An antibody Fv against a mycobacterial DUF732 domain-containing protein, one mutation at a time

The target is a DUF732 domain-containing protein from Mycobacteriaceae.

Target sequence: MFSRLTTASAIVAAALGSTLALSTGTATASPAQDEQFANILTQLDIPHESPEQAATLGNHICRLLAENGAAGPNPVPVVRGVVTTLTNGGLEKGQAVQVMRASAAIYCPQFGSVMGR

Starting design, an antibody Fv with each chain numbered sequentially from its first residue: VH: QVQLVQSGAEVKKPGASVKVSCKASGYTFTDSIMNWVRQAPGQGLEWMGLIDPEDGVTNYAQKLQGRVTMTTDTSTSTAYMELRSLRSDDTAVYYCARRSLYNRSLYWGQGTLVTVSS VL: DIQMTQSPSSLSASVGDRVTITCKASQNIFFFLGWYQQKPGKAPKRLIYSATKLASGVPSRFSGSGSGTEFTLTISNLQPEDFATYYCQQLFDLPHTFGQGTKLEIK

Predicted complex (target, then binder):
Amino acid sequence: MFSRLTTASAIVAAALGSTLALSTGTATASPAQDEQFANILTQLDIPHESPEQAATLGNHICRLLAENGAAGPNPVPVVRGVVTTLTNGGLEKGQAVQVMRASAAIYCPQFGSVMGR
Amino acid sequence: QVQLVQSGAEVKKPGASVKVSCKASGYTFTDSIMNWVRQAPGQGLEWMGLIDPEDGVTNYAQKLQGRVTMTTDTSTSTAYMELRSLRSDDTAVYYCARRSLYNRSLYWGQGTLVTVSS
Amino acid sequence: DIQMTQSPSSLSASVGDRVTITCKASQNIFFFLGWYQQKPGKAPKRLIYSATKLASGVPSRFSGSGSGTEFTLTISNLQPEDFATYYCQQLFDLPHTFGQGTKLEIK
């Protein structure tokens, strides 16, 4: 089971200065969240040019989850489909699973329980 | 050695269906994703969709949604692409392409010409 | 859908030349881009993956560059076997669309 996201302490410090923004479509990212996500991409050996670019990938993965119905009655096929999209795009399966979980934890936590074990 | 061998050329009338097969060998069939790509005569490559043989997950190009079905038979290591309600602009060479989940390798079948004419 | 625009649509060059082919994406696709070579009557062959990485068995005179929205395939010291049609493909979001192709002809 994957709990590597729990070692990222930067979220707590950055979140203290930010209001929690609830958006109807995409979460408003904070600079601390973007830096946390970029550090995870570095750990996963996924290239990126900046924390802002990294955040765009994380938000894209959240859009894939939402648009394909991860909030609906049958989320497991949606989660598998996102992994398939990322691996057909050139990530290894382990990278794809871990970046999807990190994206959810940071940018779309409503999908965290669907990522599961 | 990885090989993808596709079924032979077909001639169809408008409104008919075609089912192209792609038999895989030289790798564990469920360790990769099968893509389907077509190419009309004198034209560029068009991505049609994919299937993951592990669990049957598919994704199709929107313009083909409702007309295409991709399946696999893991017992024979064979992927299939069925295109229904054929039109003359479906005339193309149809390729299967295998992408490894583990080493990023990509292999193509030899192509299957499907001609749709009245 | 993400649109991929290649340029030029065709070009003529001589053996020994250096040529460049450009691919522009309608949105940021990061490094999720492949380059392919296709000769008449044959399946495509992948040259470059992840925008800049050379596929196994591909000569080092082929190179890829770029990220984000603008990408370039460069062929140095052009050889007779390099006259073919070249395609880019974005692999960021489904459908994984191709560029429309660039035909490289011998001058």

Nobody has measured binding here: the structures, and the effects described for each mutation, are all outputs of a structure prediction model.

The first design carries R104F in the third heavy-chain CDR loop (CDR-H3), and it is judged against the incumbent, meaning the best design so far, which is the starting design. With R104F, predicted binding comes out weaker than for the incumbent, so Arg104 stays. In the incumbent, heavy-chain Arg104 hydrogen-bonds to the backbone of target Gly90 and to target Gln95, and lies against target Glu92. Phe104 gives up the hydrogen bonds and instead packs against Gly90, Leu91 and Glu92. Some light-chain contacts shift as well, so the contacts alone do not single out a cause.

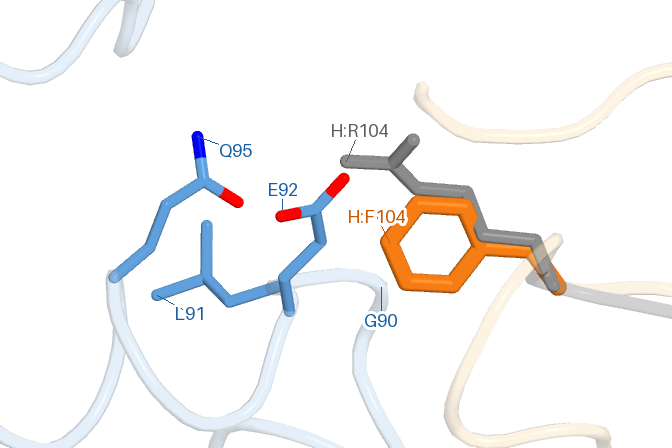
Close-up of heavy-chain R104F, with the old side chain in gray, the new one in orange, and target residues Gly90, Leu91, Glu92 and Gln95 in blue. Throughout, dashed lines are the polar contacts of just the one model drawn; the discussion ignores those that don't recur across predictions.

The next design makes N103S, one position earlier in CDR-H3. As far as predicted binding to the target goes, N103S is neutral, and the incumbent is kept. Heavy-chain Asn103 has no steady contact with the target, and neither does Ser103. Exchanging one small polar side chain for another where nothing is touched would be expected to change little.

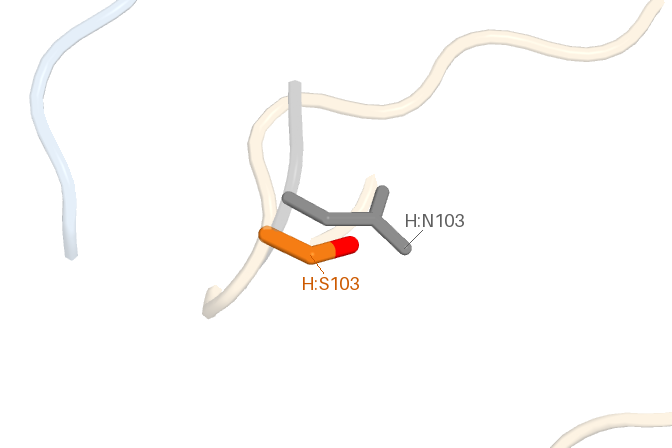
Close-up of heavy-chain N103S, where no target residue is close enough to be drawn.

The next design makes R99K, also in CDR-H3. If R99K is made, the binder is predicted to bind the target better, and the mutation is carried forward into a new incumbent. Heavy-chain Arg99 hydrogen-bonds to the backbone of target Asn88 and packs against that residue, and Lys99 does exactly the same. Both side chains are long and positively charged, so the listed contacts do not explain the gain.

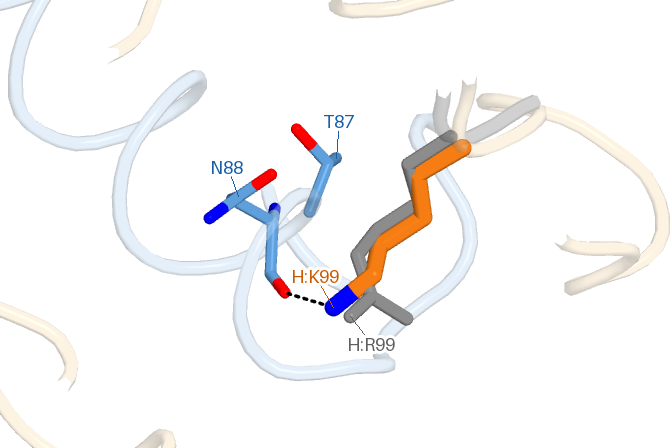
Close-up of heavy-chain R99K, with target residues Thr87 and Asn88.

The next design makes F32Y in the first light-chain CDR loop (CDR-L1). In the model, F32Y behaves as a compromised binder, and Phe32 is retained. Light-chain Phe32 packs against target Leu57, Gly89 and Leu91. Tyr32 stays near these residues and Ile46, but only in light contact. Its neighbors move too: light-chain Phe30 lets go of Leu57, and light-chain Phe31 trades Ile46 for His48 and Glu49. Tyrosine is phenylalanine plus a polar hydroxyl group, which may be poorly suited to such largely nonpolar surroundings.

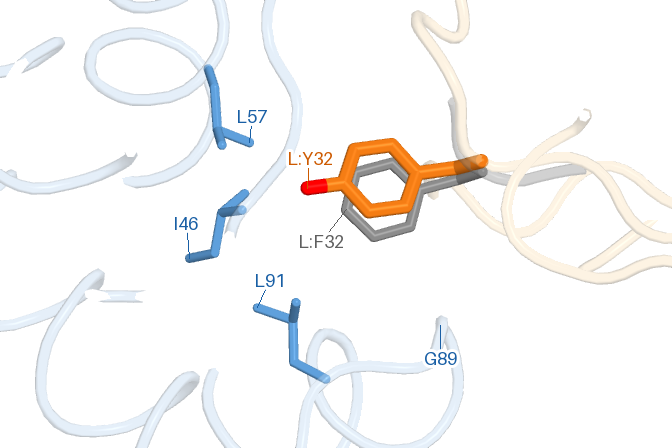
Close-up of light-chain F32Y, with target residues Ile46, Leu57, Gly89 and Leu91.

The next design makes L91F in the third light-chain CDR loop (CDR-L3). When L91F is introduced into the incumbent, predicted binding to the target is severely weakened, and Leu91 stays. Light-chain Leu91 packs against target Gly89. With Phe91 the model no longer settles on a reliable placement of the binder, so there are no new contacts to interpret. Both side chains are nonpolar, which points to size: the bulkier ring may not fit here.

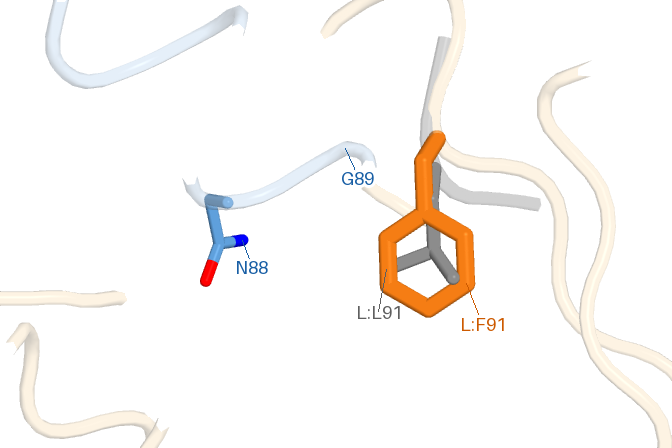
Close-up of light-chain L91F, with target residues Asn88 and Gly89.

The next design makes F92S, the adjacent position in CDR-L3. With F92S, predicted binding comes out stronger than for the incumbent, and Ser92 joins Lys99 in the new one. Light-chain Phe92 packs against target His60, and its backbone hydrogen-bonds to the same histidine. Ser92 instead forms a hydrogen bond to His60 with its side chain. Nearby, light-chain Phe30 now packs against His60 and leaves target Gln53. A plausible reading is that a small polar side chain suits this histidine better than a large nonpolar ring.

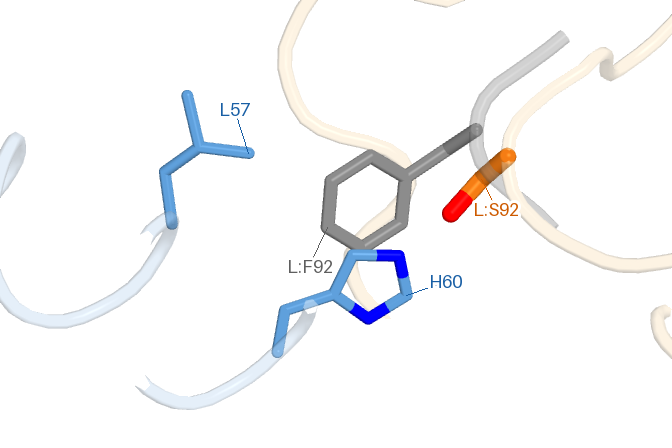
Close-up of light-chain F92S, with target residues Leu57 and His60.

The next design makes R104S, returning to the CDR-H3 position of the first design. As far as predicted binding to the target goes, R104S is neutral, and the incumbent keeps its arginine. Heavy-chain Arg104 now also forms a salt bridge with target Glu92, alongside its hydrogen bonds to Gln95 and the backbone of Gly90. Ser104 makes no steady contact at all, and heavy-chain Lys99 loses its contacts with Asn88. So much is given up for so little predicted effect that the contacts do not explain the result.

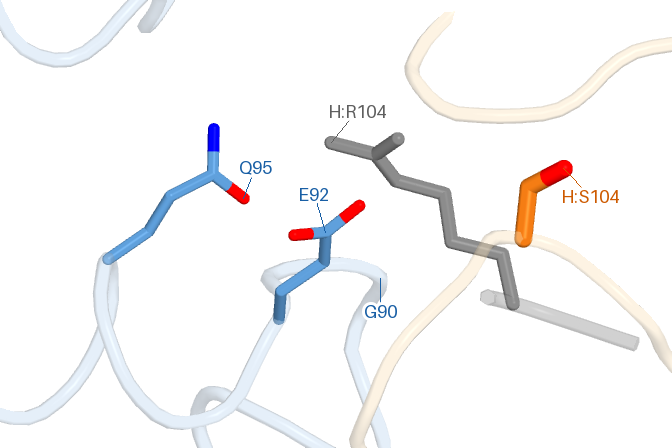
Close-up of heavy-chain R104S, with target residues Gly90, Glu92 and Gln95.

The next design makes K99R, which restores the starting residue at this CDR-H3 position. If K99R is made, the binder is predicted to bind the target worse, so Lys99 stays. As before, both side chains hydrogen-bond to the backbone of target Asn88 and pack against it. The one listed difference is elsewhere, where light-chain Leu94 loses its packing on target Thr85. The preference for lysine therefore appears in both directions, and in two different incumbents, though its cause remains unclear.

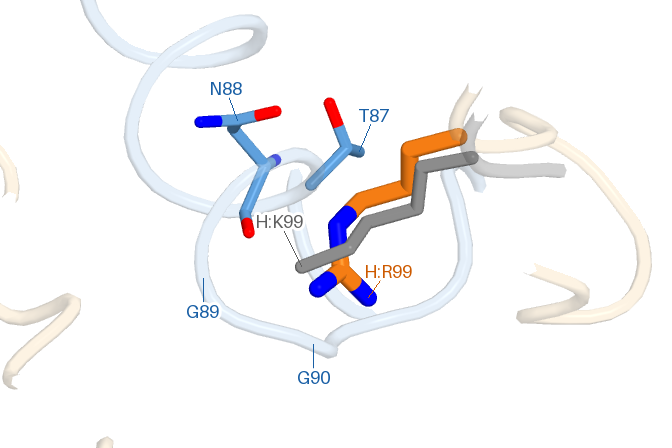
Close-up of heavy-chain K99R, with target residues Thr87, Asn88, Gly89 and Gly90.

The next design makes L101Y, in the middle of CDR-H3. In the model, L101Y behaves as a binder equivalent to the incumbent, which is left as it was. Heavy-chain Leu101 packs against target Thr87 and Lys93, and its backbone hydrogen-bonds to the backbone of Lys93. Tyr101 keeps every one of these contacts. That may be why the exchange costs nothing: a backbone-to-backbone bond does not rely on the side chain, and either side chain can supply the packing.

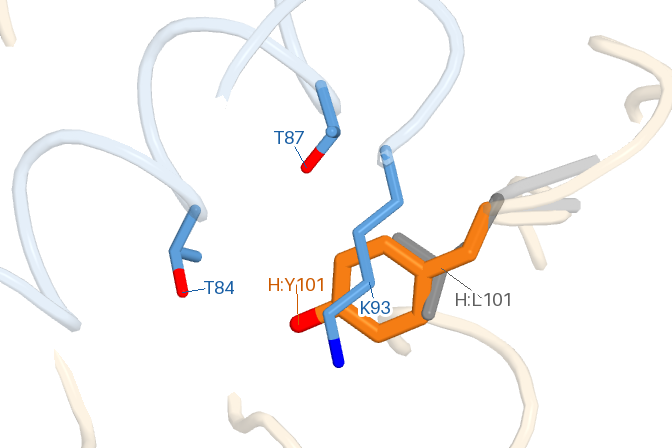
Close-up of heavy-chain L101Y, with target residues Thr84, Thr87 and Lys93.

The next design makes F32L, a second change at this CDR-L1 position. When F32L is introduced into the incumbent, predicted binding to the target is weakened, and Phe32 is kept again. Light-chain Phe32 packs against target Leu57 and Gly89, whereas Leu32 only lightly touches His60. Light-chain Phe31 picks up Leu57 but loses Leu91. Leucine is nonpolar but smaller and lacks the aromatic ring, so it probably fills this site less well.

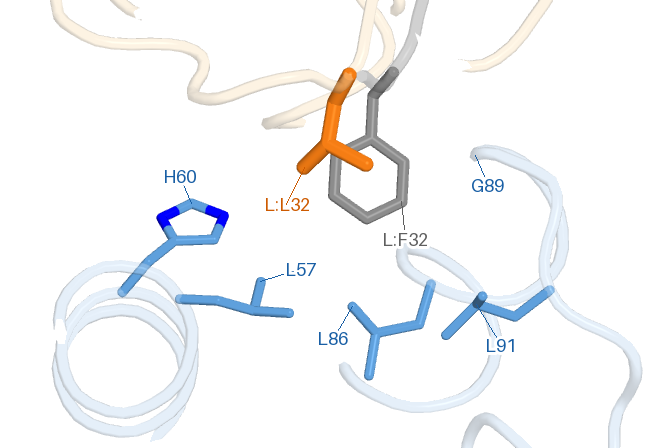
Close-up of light-chain F32L, with target residues Leu57, His60, Leu86, Gly89 and Leu91.

The next design makes S92N, in CDR-L3. With S92N, predicted binding comes out far weaker than for the incumbent, and Ser92 remains. Light-chain Ser92 hydrogen-bonds to target His60. With Asn92 the model finds no placement it can trust, so no replacement contact can be read. Asparagine is polar too, but larger, which suggests that polarity is not sufficient here and that small size also matters.

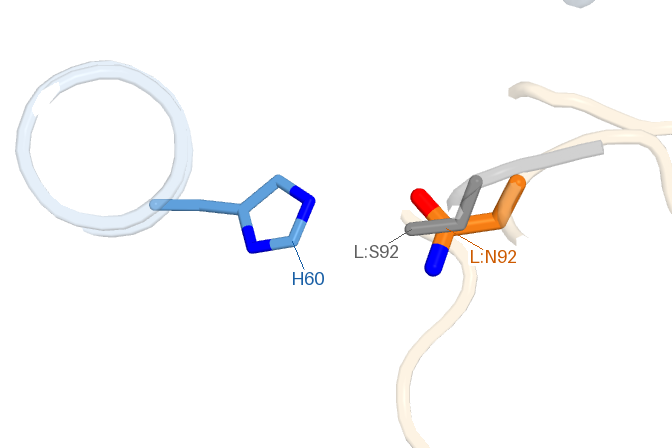
Close-up of light-chain S92N, with target residue His60.

The next design makes I33K in the first heavy-chain CDR loop (CDR-H1). As far as predicted binding to the target goes, I33K is strongly detrimental, and Ile33 stays. Heavy-chain Ile33 packs against target Thr84, Thr87 and Asn88. With Lys33 the binder again has no dependable modelled position. A likely reason is that a positively charged side chain is a poor substitute for a nonpolar one in a packed contact.

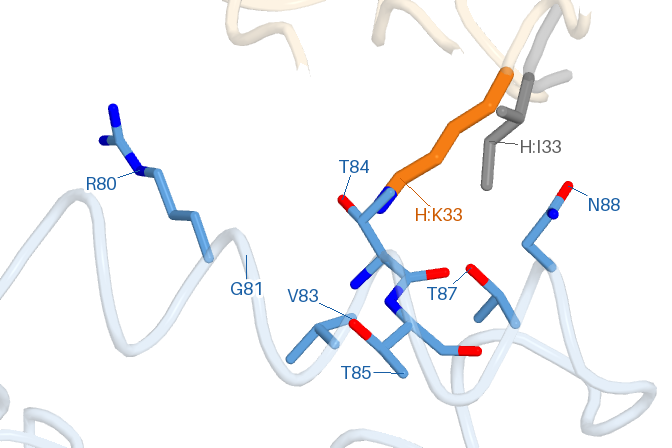
Close-up of heavy-chain I33K, with the variant laid onto the earlier design's pose and target residues Arg80, Gly81, Val83, Thr84, Thr85, Thr87 and Asn88.

The next design makes P53V in the second heavy-chain CDR loop (CDR-H2). If P53V is made, the binder is predicted to bind the target better, and Val53 is carried forward with Lys99 and Ser92. Neither heavy-chain Pro53 nor Val53 has a steady contact of its own. The differences lie in nearby residues: heavy-chain Asp52 now hydrogen-bonds to target Thr84 and packs against it, and heavy-chain Val57 packs against target Arg80. The benefit may therefore be indirect, with the change from proline letting the loop settle differently.

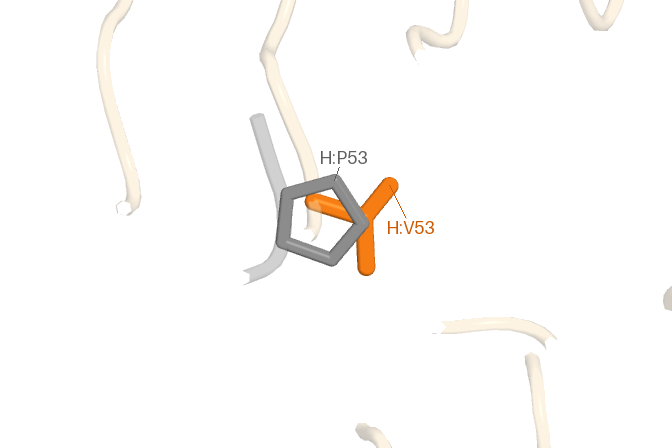
Close-up of heavy-chain P53V, where no target residue is close enough to be drawn.

The next design makes R104F, the mutation of the first design, now placed in an incumbent that has Lys99, Ser92 and Val53. In the model, R104F this time behaves as a binder equivalent to the incumbent, so Arg104 stays. Arg104 gives up its polar contacts with target Gly90, Glu92 and Gln95, while Phe104 packs against Leu91, Glu92 and Gln95. Heavy-chain Lys99 moves its hydrogen bonding from the backbone of Asn88 to the backbones of Thr87 and Leu91. The same mutation looked harmful earlier, so its effect seems to depend on the surrounding sequence, but which of the three changes matters cannot be told.

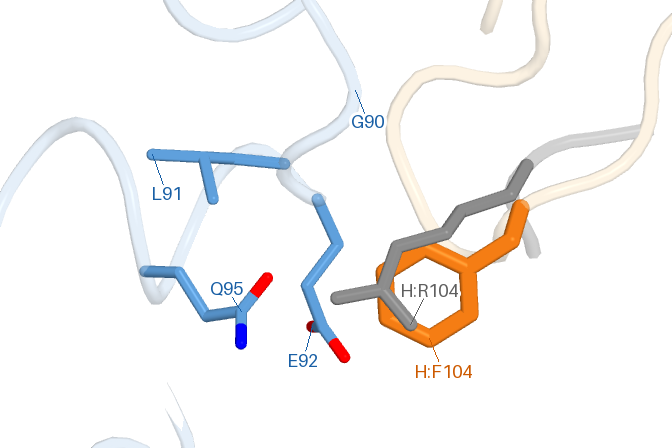
Close-up of heavy-chain R104F in the later incumbent, with target residues Gly90, Leu91, Glu92 and Gln95.

The next design makes S50G in the second light-chain CDR loop (CDR-L2). When S50G is introduced into the incumbent, predicted binding to the target is left essentially unchanged, and Ser50 is kept. Light-chain Ser50 only grazes target Gly90, and Gly50 has no steady contact. Removing so small a side chain from so slight a contact would be expected to matter little.

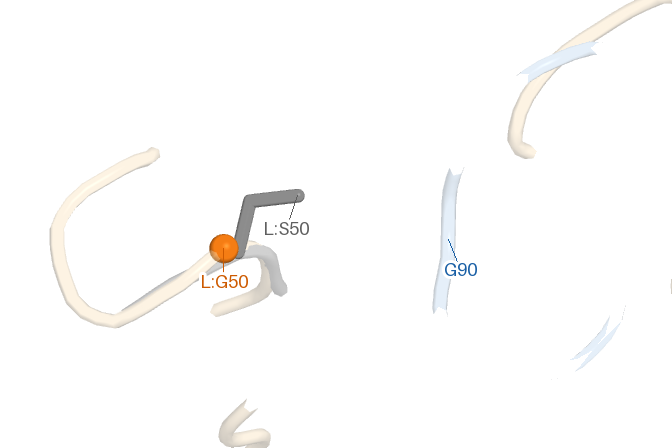
Close-up of light-chain S50G, with target residue Gly90.

The next design makes Y102Q, in CDR-H3. With Y102Q, predicted binding comes out about equal to that of the incumbent, which is unchanged. Heavy-chain Tyr102 packs against target Lys93, while Gln102 just brushes Glu92. Heavy-chain Arg104 gains packing on Gly90, but light-chain Asp93 loses its salt bridge with target Arg63. The aromatic ring at 102 thus seems dispensable, though the contacts do not show what offsets its loss.

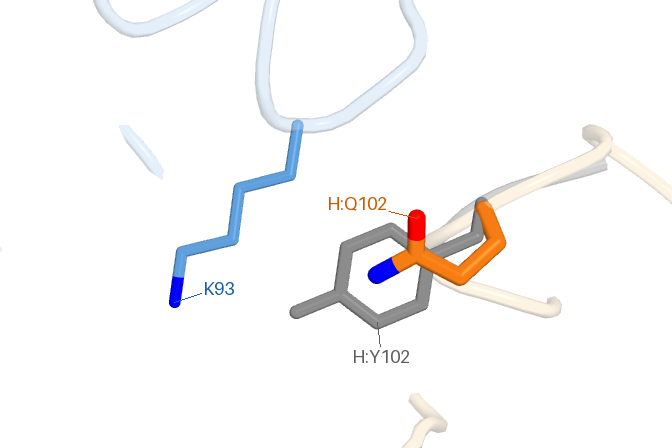
Close-up of heavy-chain Y102Q, with target residue Lys93.

The best design overall is the starting antibody with three mutations, R99K and P53V in the heavy chain and F92S in the light chain. Its predicted binding is far better than that of the starting design.

Final design: VH: QVQLVQSGAEVKKPGASVKVSCKASGYTFTDSIMNWVRQAPGQGLEWMGLIDVEDGVTNYAQKLQGRVTMTTDTSTSTAYMELRSLRSDDTAVYYCARKSLYNRSLYWGQGTLVTVSS VL: DIQMTQSPSSLSASVGDRVTITCKASQNIFFFLGWYQQKPGKAPKRLIYSATKLASGVPSRFSGSGSGTEFTLTISNLQPEDFATYYCQQLSDLPHTFGQGTKLEIK

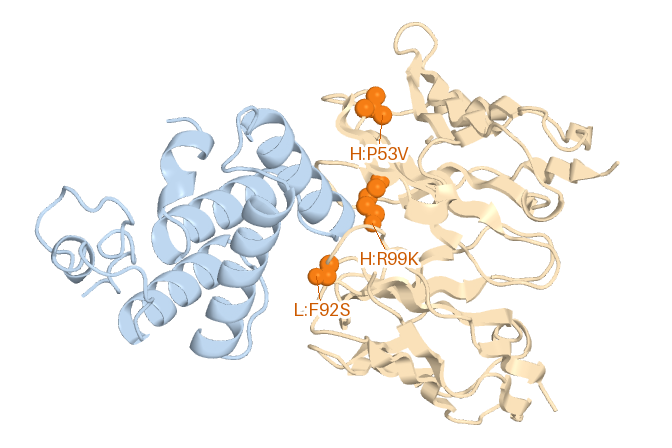
The whole final complex, with the target in pale blue, the binder in pale orange, and the side chains that differ from the starting design as orange spheres.

What the predictions favor for this target is a nonpolar core with well-chosen polar contacts around it. Heavy-chain position 33 favors a nonpolar side chain such as isoleucine against Thr87 and Asn88, and lysine should be avoided. Light-chain position 32 favors phenylalanine against Leu57, Leu86 and Gly89, since both tyrosine and leucine are predicted to be worse. Light-chain position 91 favors leucine beside Gly89, and phenylalanine should be avoided.

At light-chain position 92, facing His60, the favored side chain is small and polar: serine is preferred to phenylalanine and strongly preferred to asparagine. Heavy-chain position 99, at the backbone of Asn88, favors lysine over arginine, for reasons the contacts do not reveal. Heavy-chain position 53 favors valine over proline although it touches nothing steadily, a reminder that a loop residue can matter through its neighbors.

Other positions look more tolerant. Heavy-chain 101 accepts leucine or tyrosine, 102 accepts tyrosine or glutamine, and serine is accepted at 103, as is glycine at light-chain 50. Arginine at heavy-chain 104 is a cautious choice near Glu92: serine is predicted to match it, and phenylalanine does so only in the later incumbent. Heavy-chain Asn35 and light-chain His96, which both hydrogen-bond to Asn88, also appear to support the interface, but no mutation tests them.